Interviewer: What is the target, and where is its site?

Designer: It is an AsnC family protein from Pelagimonas varians, possibly just one domain. The site is mostly helices and loops, with a little strand.

Interviewer: The target sequence is MTCLFVQIQCRPGTTYKVADEIALREFHSELYSTSGQYELLMKLYVPEDEDVGKYINAKLMDIDGIERTFTTLTFKAF

The starting binder is an antibody Fv: VH: DVQLQESGPSLVKPSQTLSLTCSVTGDYVFLGRWSWIRKFPGNRLEYMGYVNNKDKTNYNPSLKSRISITRDTSKNQYYLDLNSVTTEDTATYYCANGLYEYWGQGTLVTVSA VL: DIVLTQSPATLSVTPGNSVSLSCRASQSVGSKLHWYQQKSHESPRLLIKFADTRMSGIPSRFSGSGSGTDFTLSINSVETEDFGMYFCQQLNRGPSTFGGGTKLEIK

Structure prediction before any mutation:
């Protein structure tokens, strides 16, 4: 399993709606509201043979309110 | 291409346990919510419950003393056990993912002596 | 439990005409309401999620509206493949519940 962090930018006024839908889907391990340029930070695990970009897009694409995402792959935990 | 498929007996005797399996392809049972729904004769649908990515369960209170939903992530399957069935449990049983986007084909289970 | 009342129980329509199906909740469900189509011998098919969001692959003649307790599924220019059962489902509180259904049939 590969650990990913996804930052999610939401249209103004939609952050709680987006967070609620992600919470109902439960493909994430952790979800937080954050300060800065992005409204949400999501942690999740994906299979190592997955195309990460395609996988994240497939899980998030149909959620209304998401404007952009930024995915950070991890290689090693210390 | 997510697919769900129910399997199990089509006939169960009263007082026995109804046990069904949902096999999932195209997605991972270790993520998300995985649900069971049933449809009675006469077109009434009933939510039964789900198991989530942390093995927490949510059950319809009408079933809470009789129902168990579990998963096996190594087999990519999840299960329904319904104890002490009666003829009132005769229905078509469906598995579905947590947002009900994907449903199995359904399996008719008849409870009769 | 939240009771969903669908009306009418049966709706007869000539293909090409438009229809509206009603779903009323006994308590507010916000926008957490789904609409399904179910044809004979098939599984339910999710048409509209969260009151108004059409699922991918669902024809644009289907639309959903409403919030709180009153919800409507509209089908513009009904086609012969649209005949069957339609159910609403709430996901807001308590056990999730379904409406009793509306049968859409050819006039």
């Amino acid at each position: 399993m590969t650990c990913l962090f996804v930052q999610i930018q939401c249209r103004p006024g939609t952050t709680y709606k987006v967070a609620d839908e992600i919470a109902l889907r439960e493909f994430h391990s952790e979800l937080y509201s954050t300060s800065g340029q992005y409204e949400l930070l999501m942690k999740l695990y994906v299979p190592e043979d997955e195309d990460v970009g395609k996988y994240i897009n497939a899980k998030l694409m149909d959620i209304d309110g998401i404007e952009r995402t930024f995915t950070t792959l991890t290689f090693k935990a210390f | 291409d997510v697919q769900l498929q129910e399997s199990g007996p089509s006939l169960v005797k009263p007082s026995q346990t109804l046990s069904l399996t949902c096999s999932v392809t195209g997605d991972y049972v270790f993520l998300g919510r995985w649900s069971w729904i049933r449809k009675f004769p006469g077109n009434r649908l009933e939510y039964m419950g789900y198991v989530n990515n942390k093995d927490k369960t949510n059950y319809n209170p009408s079933l809470k003393s009789r129902i168990s939903i579990t998963r096996d992530t190594s087999k990519n399957q999840y299960y329904l056990d319904l104890n002490s069935v009666t003829t009132e449990d005769t229905a078509t049983y469906y598995c579905a993912n947590g947002l009900y986007e994907y449903w199995g084909q359904g399996t008719l289970v008849t409870v009769s002596a | 439990d939240i009771v969903l009342t669908q009306s009418p129980a049966t709706l007869s329509v000539t293909p090409g005409n438009s229809v509206s199906l009603s779903c009323r909740a006994s308590q507010s469900v916000g926008s957490k309401l789904h609409w399904y189509q179910q044809k004979s011998h098939e599984s339910p098919r999710l048409l509209i999620k969260f009151a108004d969001t059409r699922m991918s692959g669902i024809p644009s003649r289907f639309s959903g509206s409403g919030s709180g307790t009153d919800f409507t599924l509209s089908i513009n220019s009904v086609e012969t493949e649209d005949f069957g059962m339609y159910f609403c489902q709430q996901l807001n509180r308590g056990p999730s519940t379904f409406g009793g259904g509306t049968k859409l049939e050819i006039k």

How should I read the results?

Designer: Structures and binding changes are all computed, with no measurement to confirm them. HC and LC mark the antibody's heavy and light chains, and numbering is sequential along each chain. Each step is compared with the baseline, the best design so far.

Interviewer: What does HC F30->A do in CDR-H1?

Designer: It scores level with the baseline, which stays. The phenylalanine rests against target M1, while alanine makes no lasting contact. New contacts appear elsewhere, including a hydrogen bond from LC T53 to target K17, so the ring seems dispensable.

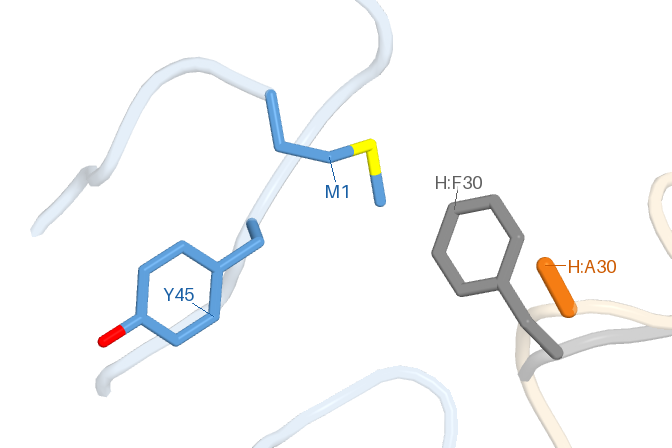
HC F30->A near target M1 and Y45, with the old side chain gray, the new one orange and target residues blue. Dashes in these pictures mark polar contacts in a single prediction; the text counts only contacts that most of the models share.

Interviewer: And HC D27->L, in the same loop?

Designer: The predicted effect is strongly negative. Aspartate forms a salt bridge with target K59, and with leucine the antibody has no reliable placement. Losing that charge pair is the likely cause. HC D27 stays.

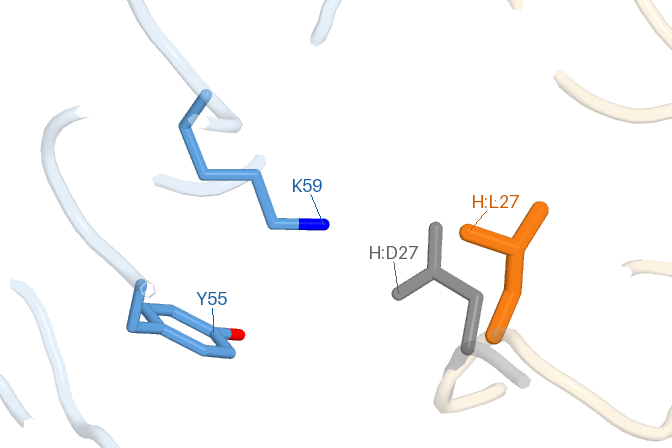
HC D27->L with target Y55 and K59.

Interviewer: What about its neighbor, HC Y28->E?

Designer: That scores far below the baseline and is dropped. Tyrosine lies against target P47 and Y55, whereas the glutamate variant yields no trustworthy complex. A negative charge probably suits those rings poorly, especially with target E50 nearby.

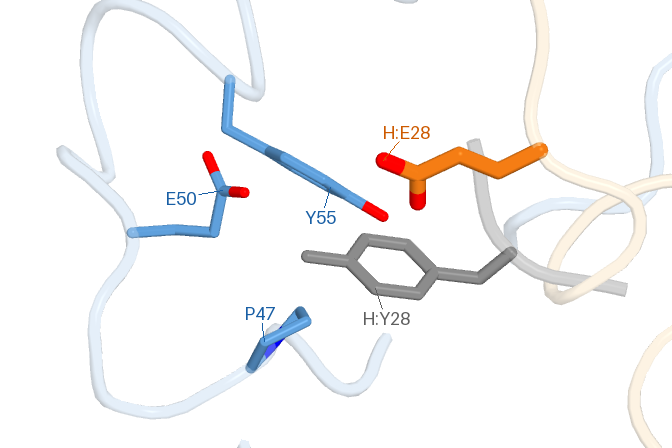
HC Y28->E with target P47, E50 and Y55.

Interviewer: How does HC L99->I fare in CDR-H3?

Designer: It is predicted to boost binding and becomes the baseline. Leucine contacts target R25, and isoleucine reaches L24 too. LC L91 also meets target L24 and LC T53 hydrogen-bonds to target K17, although LC K49 loses its salt bridge with target D62. Branching nearer the backbone may help cover that greasy target leucine.

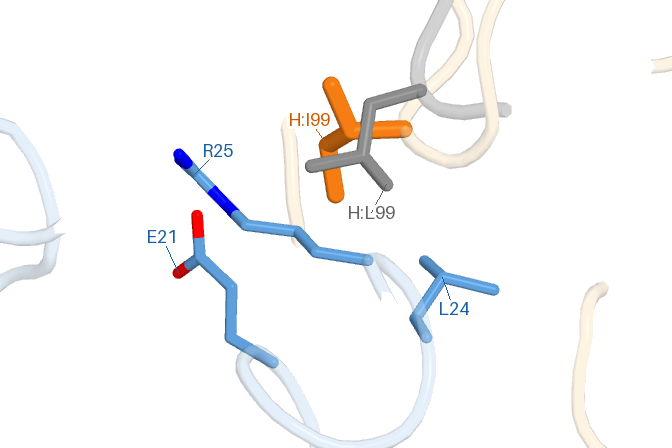
HC L99->I with target E21, L24 and R25.

Interviewer: What happens with HC Y28->I?

Designer: It is superior by the score, so it carries forward. Tyrosine contacts target P47 and Y55 and, in this baseline, hydrogen-bonds to E50. Isoleucine gives up that bond but nestles against all three, suggesting that a compact nonpolar fit matters more.

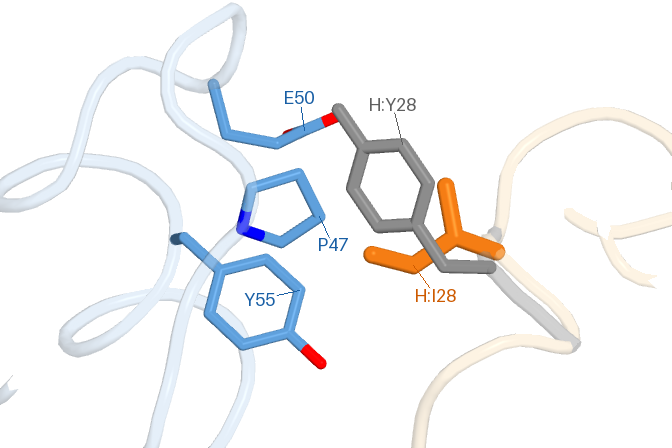
HC Y28->I with target P47, E50 and Y55.

Interviewer: And the isomer, HC I28->L?

Designer: The predicted effect is negative, and isoleucine stays. Leucine keeps target P47 but lets go of E50 and Y55. The two side chains are equally large and similarly greasy, so shape probably separates them.

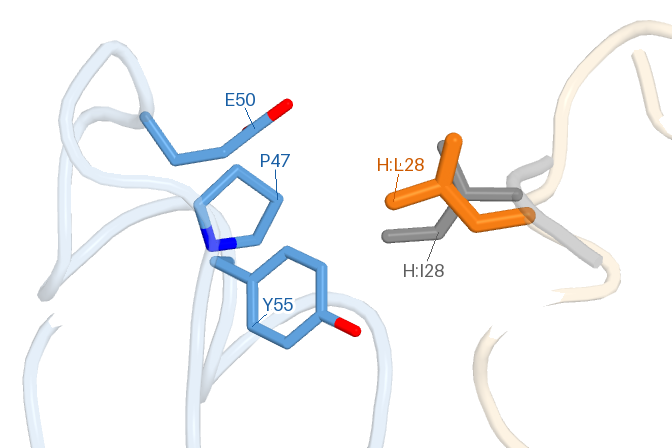
HC I28->L with target P47, E50 and Y55.

Interviewer: What does LC F50->V do in CDR-L2?

Designer: It is predicted to diminish binding sharply and is discarded. Phenylalanine spreads across target K17, D20, E21 and L24, along a helix, while valine only grazes E21. Other contacts go too: HC I99 with target L24, the LC K32 salt bridge to target D20, and the HC R33 backbone bond to target R25. The ring appears to brace its surroundings.

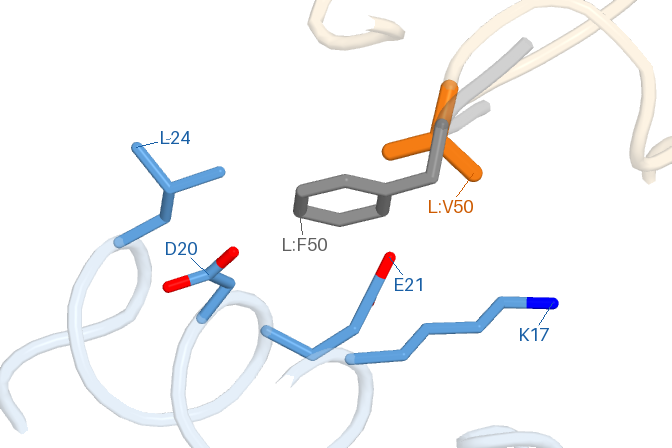
LC F50->V with target K17, D20, E21 and L24.

Interviewer: How about LC K32->R + LC F50->H, spanning CDR-L1 and CDR-L2?

Designer: The pair is far inferior by the score, so neither is kept. Arginine preserves the salt bridge to target D20, but histidine trades the broad packing for a hydrogen bond to target E21. HC R33 also shifts its bonds from the backbone of target A23 and R25 to that of L24. I suspect the smaller, more polar ring, though the substitutions are not separated.

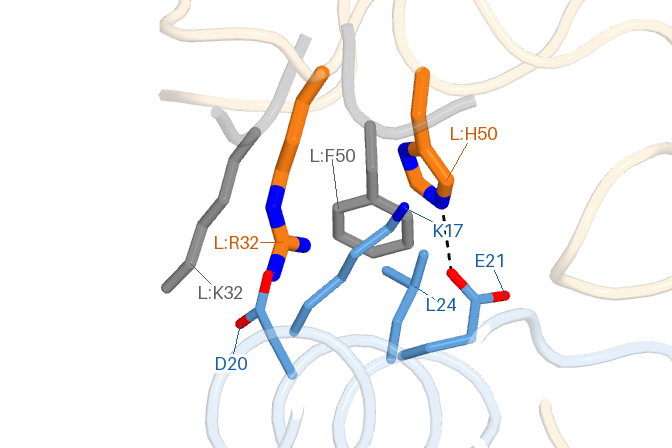
LC K32->R + LC F50->H with target K17, D20, E21 and L24.

Interviewer: What comes of HC E101->Q + LC G94->L, in the two CDR3 loops?

Designer: Together they score above the baseline and replace it. Glutamate sits near the like charge of target D62, whereas neutral glutamine just brushes R25 and D62. LC position 94 has no stable target contact either way. Relief of repulsion is plausible, but neither substitution can be credited alone.

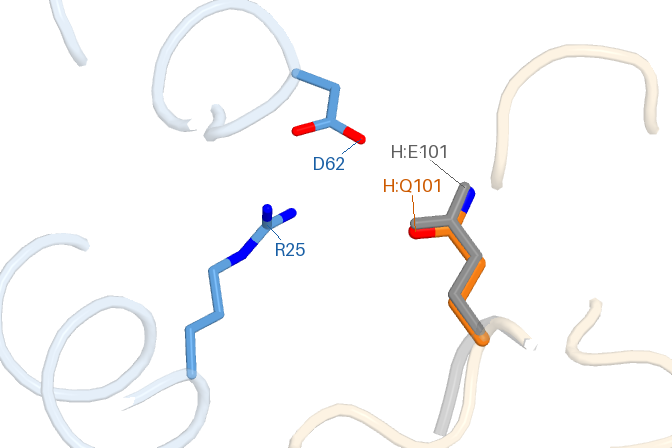
HC E101->Q with target R25 and D62.

Interviewer: And HC K54->R, in CDR-H2?

Designer: The predicted effect is neutral, leaving the baseline unchanged. Lysine lies against target S29 and hydrogen-bonds to its backbone, while arginine hardly reaches it. That bond seems to contribute little.

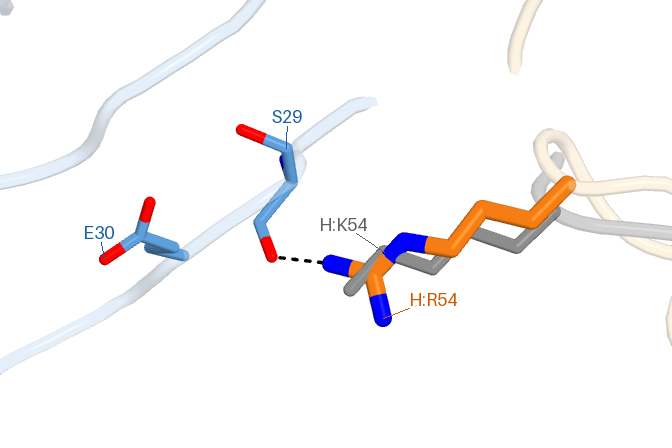
HC K54->R with target S29 and E30.

Interviewer: What about HC I28->A + HC G32->S, both in CDR-H1?

Designer: They score far below the baseline and are set aside. Alanine loses isoleucine's contacts with target P47 and Y55. Serine meets target F27 but lacks glycine's backbone bond to E26. HC F30 and HC L31 also come away from target P47 and F27, respectively. Either substitution could be unsettling the loop.

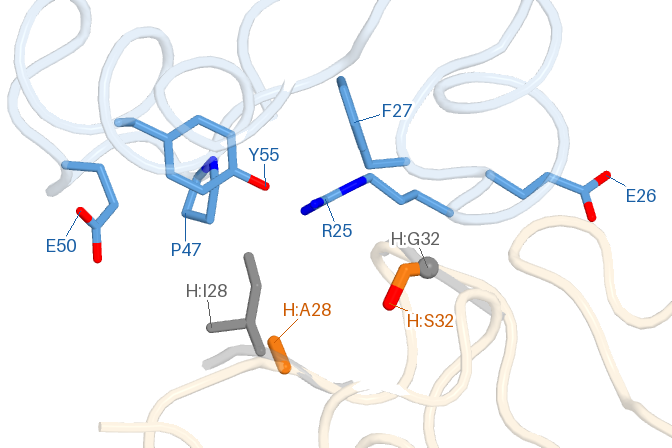
HC I28->A + HC G32->S with target R25, E26, F27, P47, E50 and Y55.

Interviewer: How does HC I28->Y do in this background?

Designer: It is inferior by the score, so isoleucine remains. Both residues contact target P47 and Y55, and tyrosine adds a hydrogen bond to E50. The contacts do not explain the drop, but it agrees with the earlier comparison.

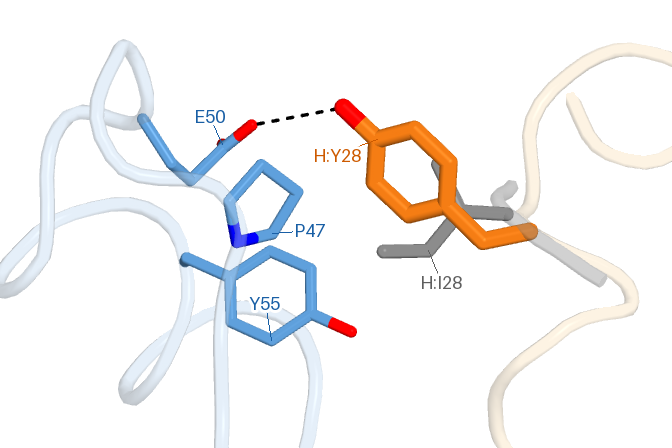
HC I28->Y with target P47, E50 and Y55.

Interviewer: What about HC F30->A + HC L31->A + HC K54->R + HC D55->G, across CDR-H1 and CDR-H2?

Designer: The predicted effect is positive, and all four enter the baseline. HC A30 gives up target M1 and P47. HC A31 only skims target F27 and Y55, where leucine packs, along with E26 and K59. HC R54 keeps the bond to the target S29 backbone, and HC position 55 makes no lasting contact before or after. HC I28 also loses target Y55, and HC G32 its bond to target E26. These losses do not account for the gain, and no single substitution can claim it.

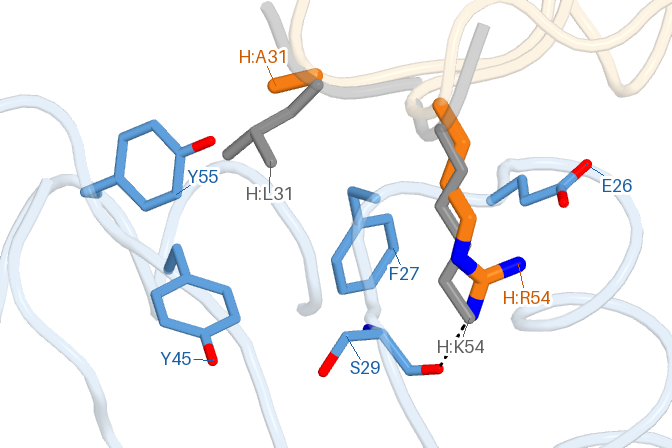
HC L31->A + HC K54->R with target E26, F27, S29, Y45 and Y55.

Interviewer: And HC A30->E + HC A31->D + HC K56->S + HC I99->L, across all three heavy-chain CDRs?

Designer: That set is predicted to diminish binding greatly and is not kept. HC D31 gains a hydrogen bond to target Y55, and HC R54 a salt bridge to target E26. HC positions 30 and 56 remain without stable contacts, while HC L99 keeps target R25 but exchanges L24 for E21. Uncovering target L24 may hurt, as may adding acids near an acidic surface.

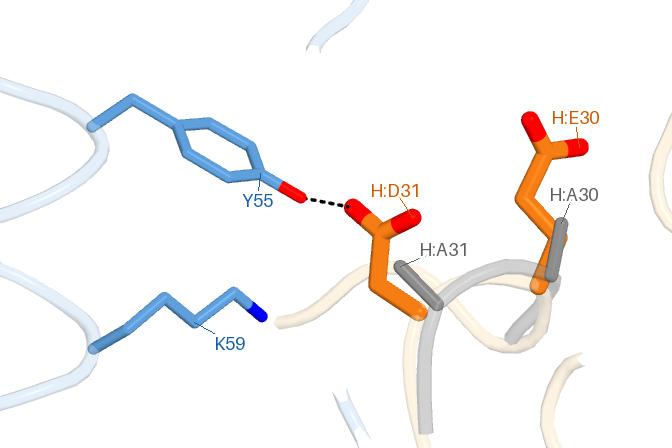
HC A30->E + HC A31->D with target Y55 and K59.

Interviewer: What does HC G98->N + LC K49->L + LC F50->V + LC D52->G do?

Designer: It scores far below the baseline, which stands. No dependable binding arrangement emerges. In the baseline, HC G98 in CDR-H3 grazes target L24, and framework residue LC K49 forms a salt bridge with target E21 and a bond to the D62 backbone. In CDR-L2, LC F50 covers the helix and LC D52 pairs with target K17. The valine is damaging even alone, so the other substitutions' shares are unknown.

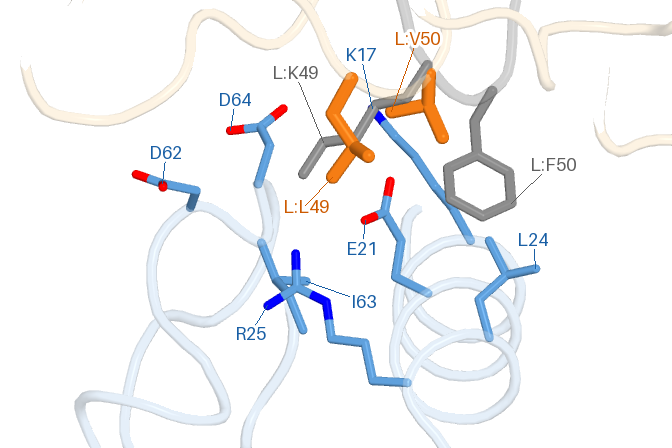
LC K49->L + LC F50->V with target K17, E21, L24, R25, D62, I63 and D64.

Interviewer: How about HC R33->G + LC F50->A?

Designer: The predicted effect is heavily negative, and the baseline holds. HC R33, in CDR-H1, forms a salt bridge with target E26 and hydrogen-bonds to the backbone of A23 and R25. With both its side chain and the LC F50 ring removed, the complex cannot be modelled convincingly. Both losses may matter.

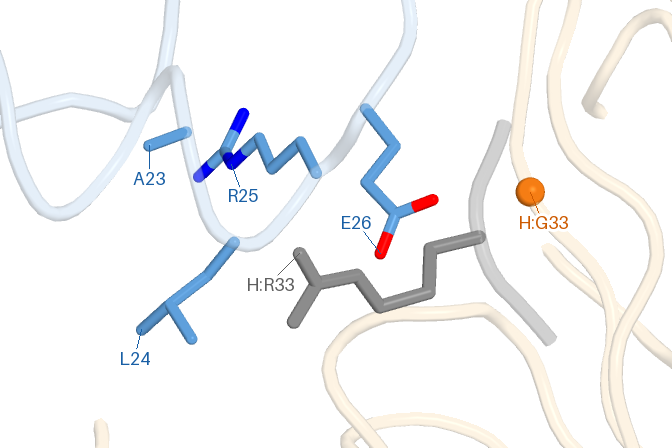
HC R33->G with target A23, L24, R25 and E26.

Interviewer: Which design comes out best overall?

Designer: The one carrying HC Y28->I + HC F30->A + HC L31->A + HC K54->R + HC D55->G + HC L99->I + HC E101->Q + LC G94->L. It scores far above the start, with a confidently predicted interface.

Its sequences are VH: DVQLQESGPSLVKPSQTLSLTCSVTGDIVAAGRWSWIRKFPGNRLEYMGYVNNRGKTNYNPSLKSRISITRDTSKNQYYLDLNSVTTEDTATYYCANGIYQYWGQGTLVTVSA VL: DIVLTQSPATLSVTPGNSVSLSCRASQSVGSKLHWYQQKSHESPRLLIKFADTRMSGIPSRFSGSGSGTDFTLSINSVETEDFGMYFCQQLNRLPSTFGGGTKLEIK

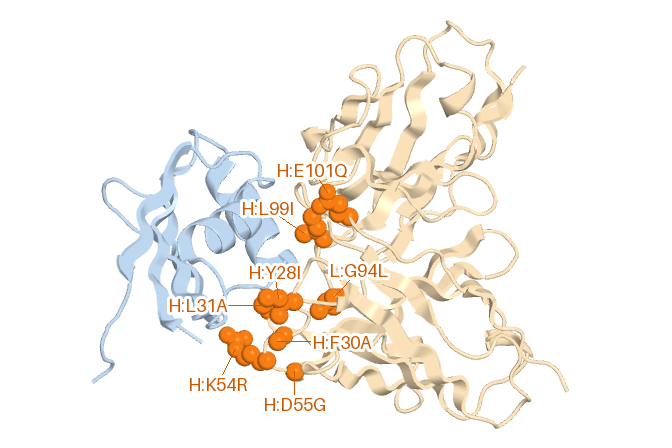
The whole final complex, with the target pale blue, the binder pale orange and side chains that differ from the start as orange spheres.

Interviewer: So what does this target want from a binder?

Designer: The predictions favor phenylalanine at LC 50 across the target's K17 to L24 helix, isoleucine at HC 99 against target L24 and R25, and aspartate at HC 27 facing target K59. Isoleucine is also preferred at HC 28, although its contacts fade in the final model.

Complementary polar residues surround these, though none is tested alone. HC R33, HC N52 and HC N53 converge on target E26, while LC K32, LC K49 and LC D52 pair with target D20, E21 and K17, respectively. Alanine suffices at HC 30 and HC 31, and a neutral residue at HC 101 may suit target D62.

The predictions argue against shrinking LC F50, removing the charge of HC D27, putting an acid at HC 28, or trading well-fitted nonpolar packing for a hydrogen bond.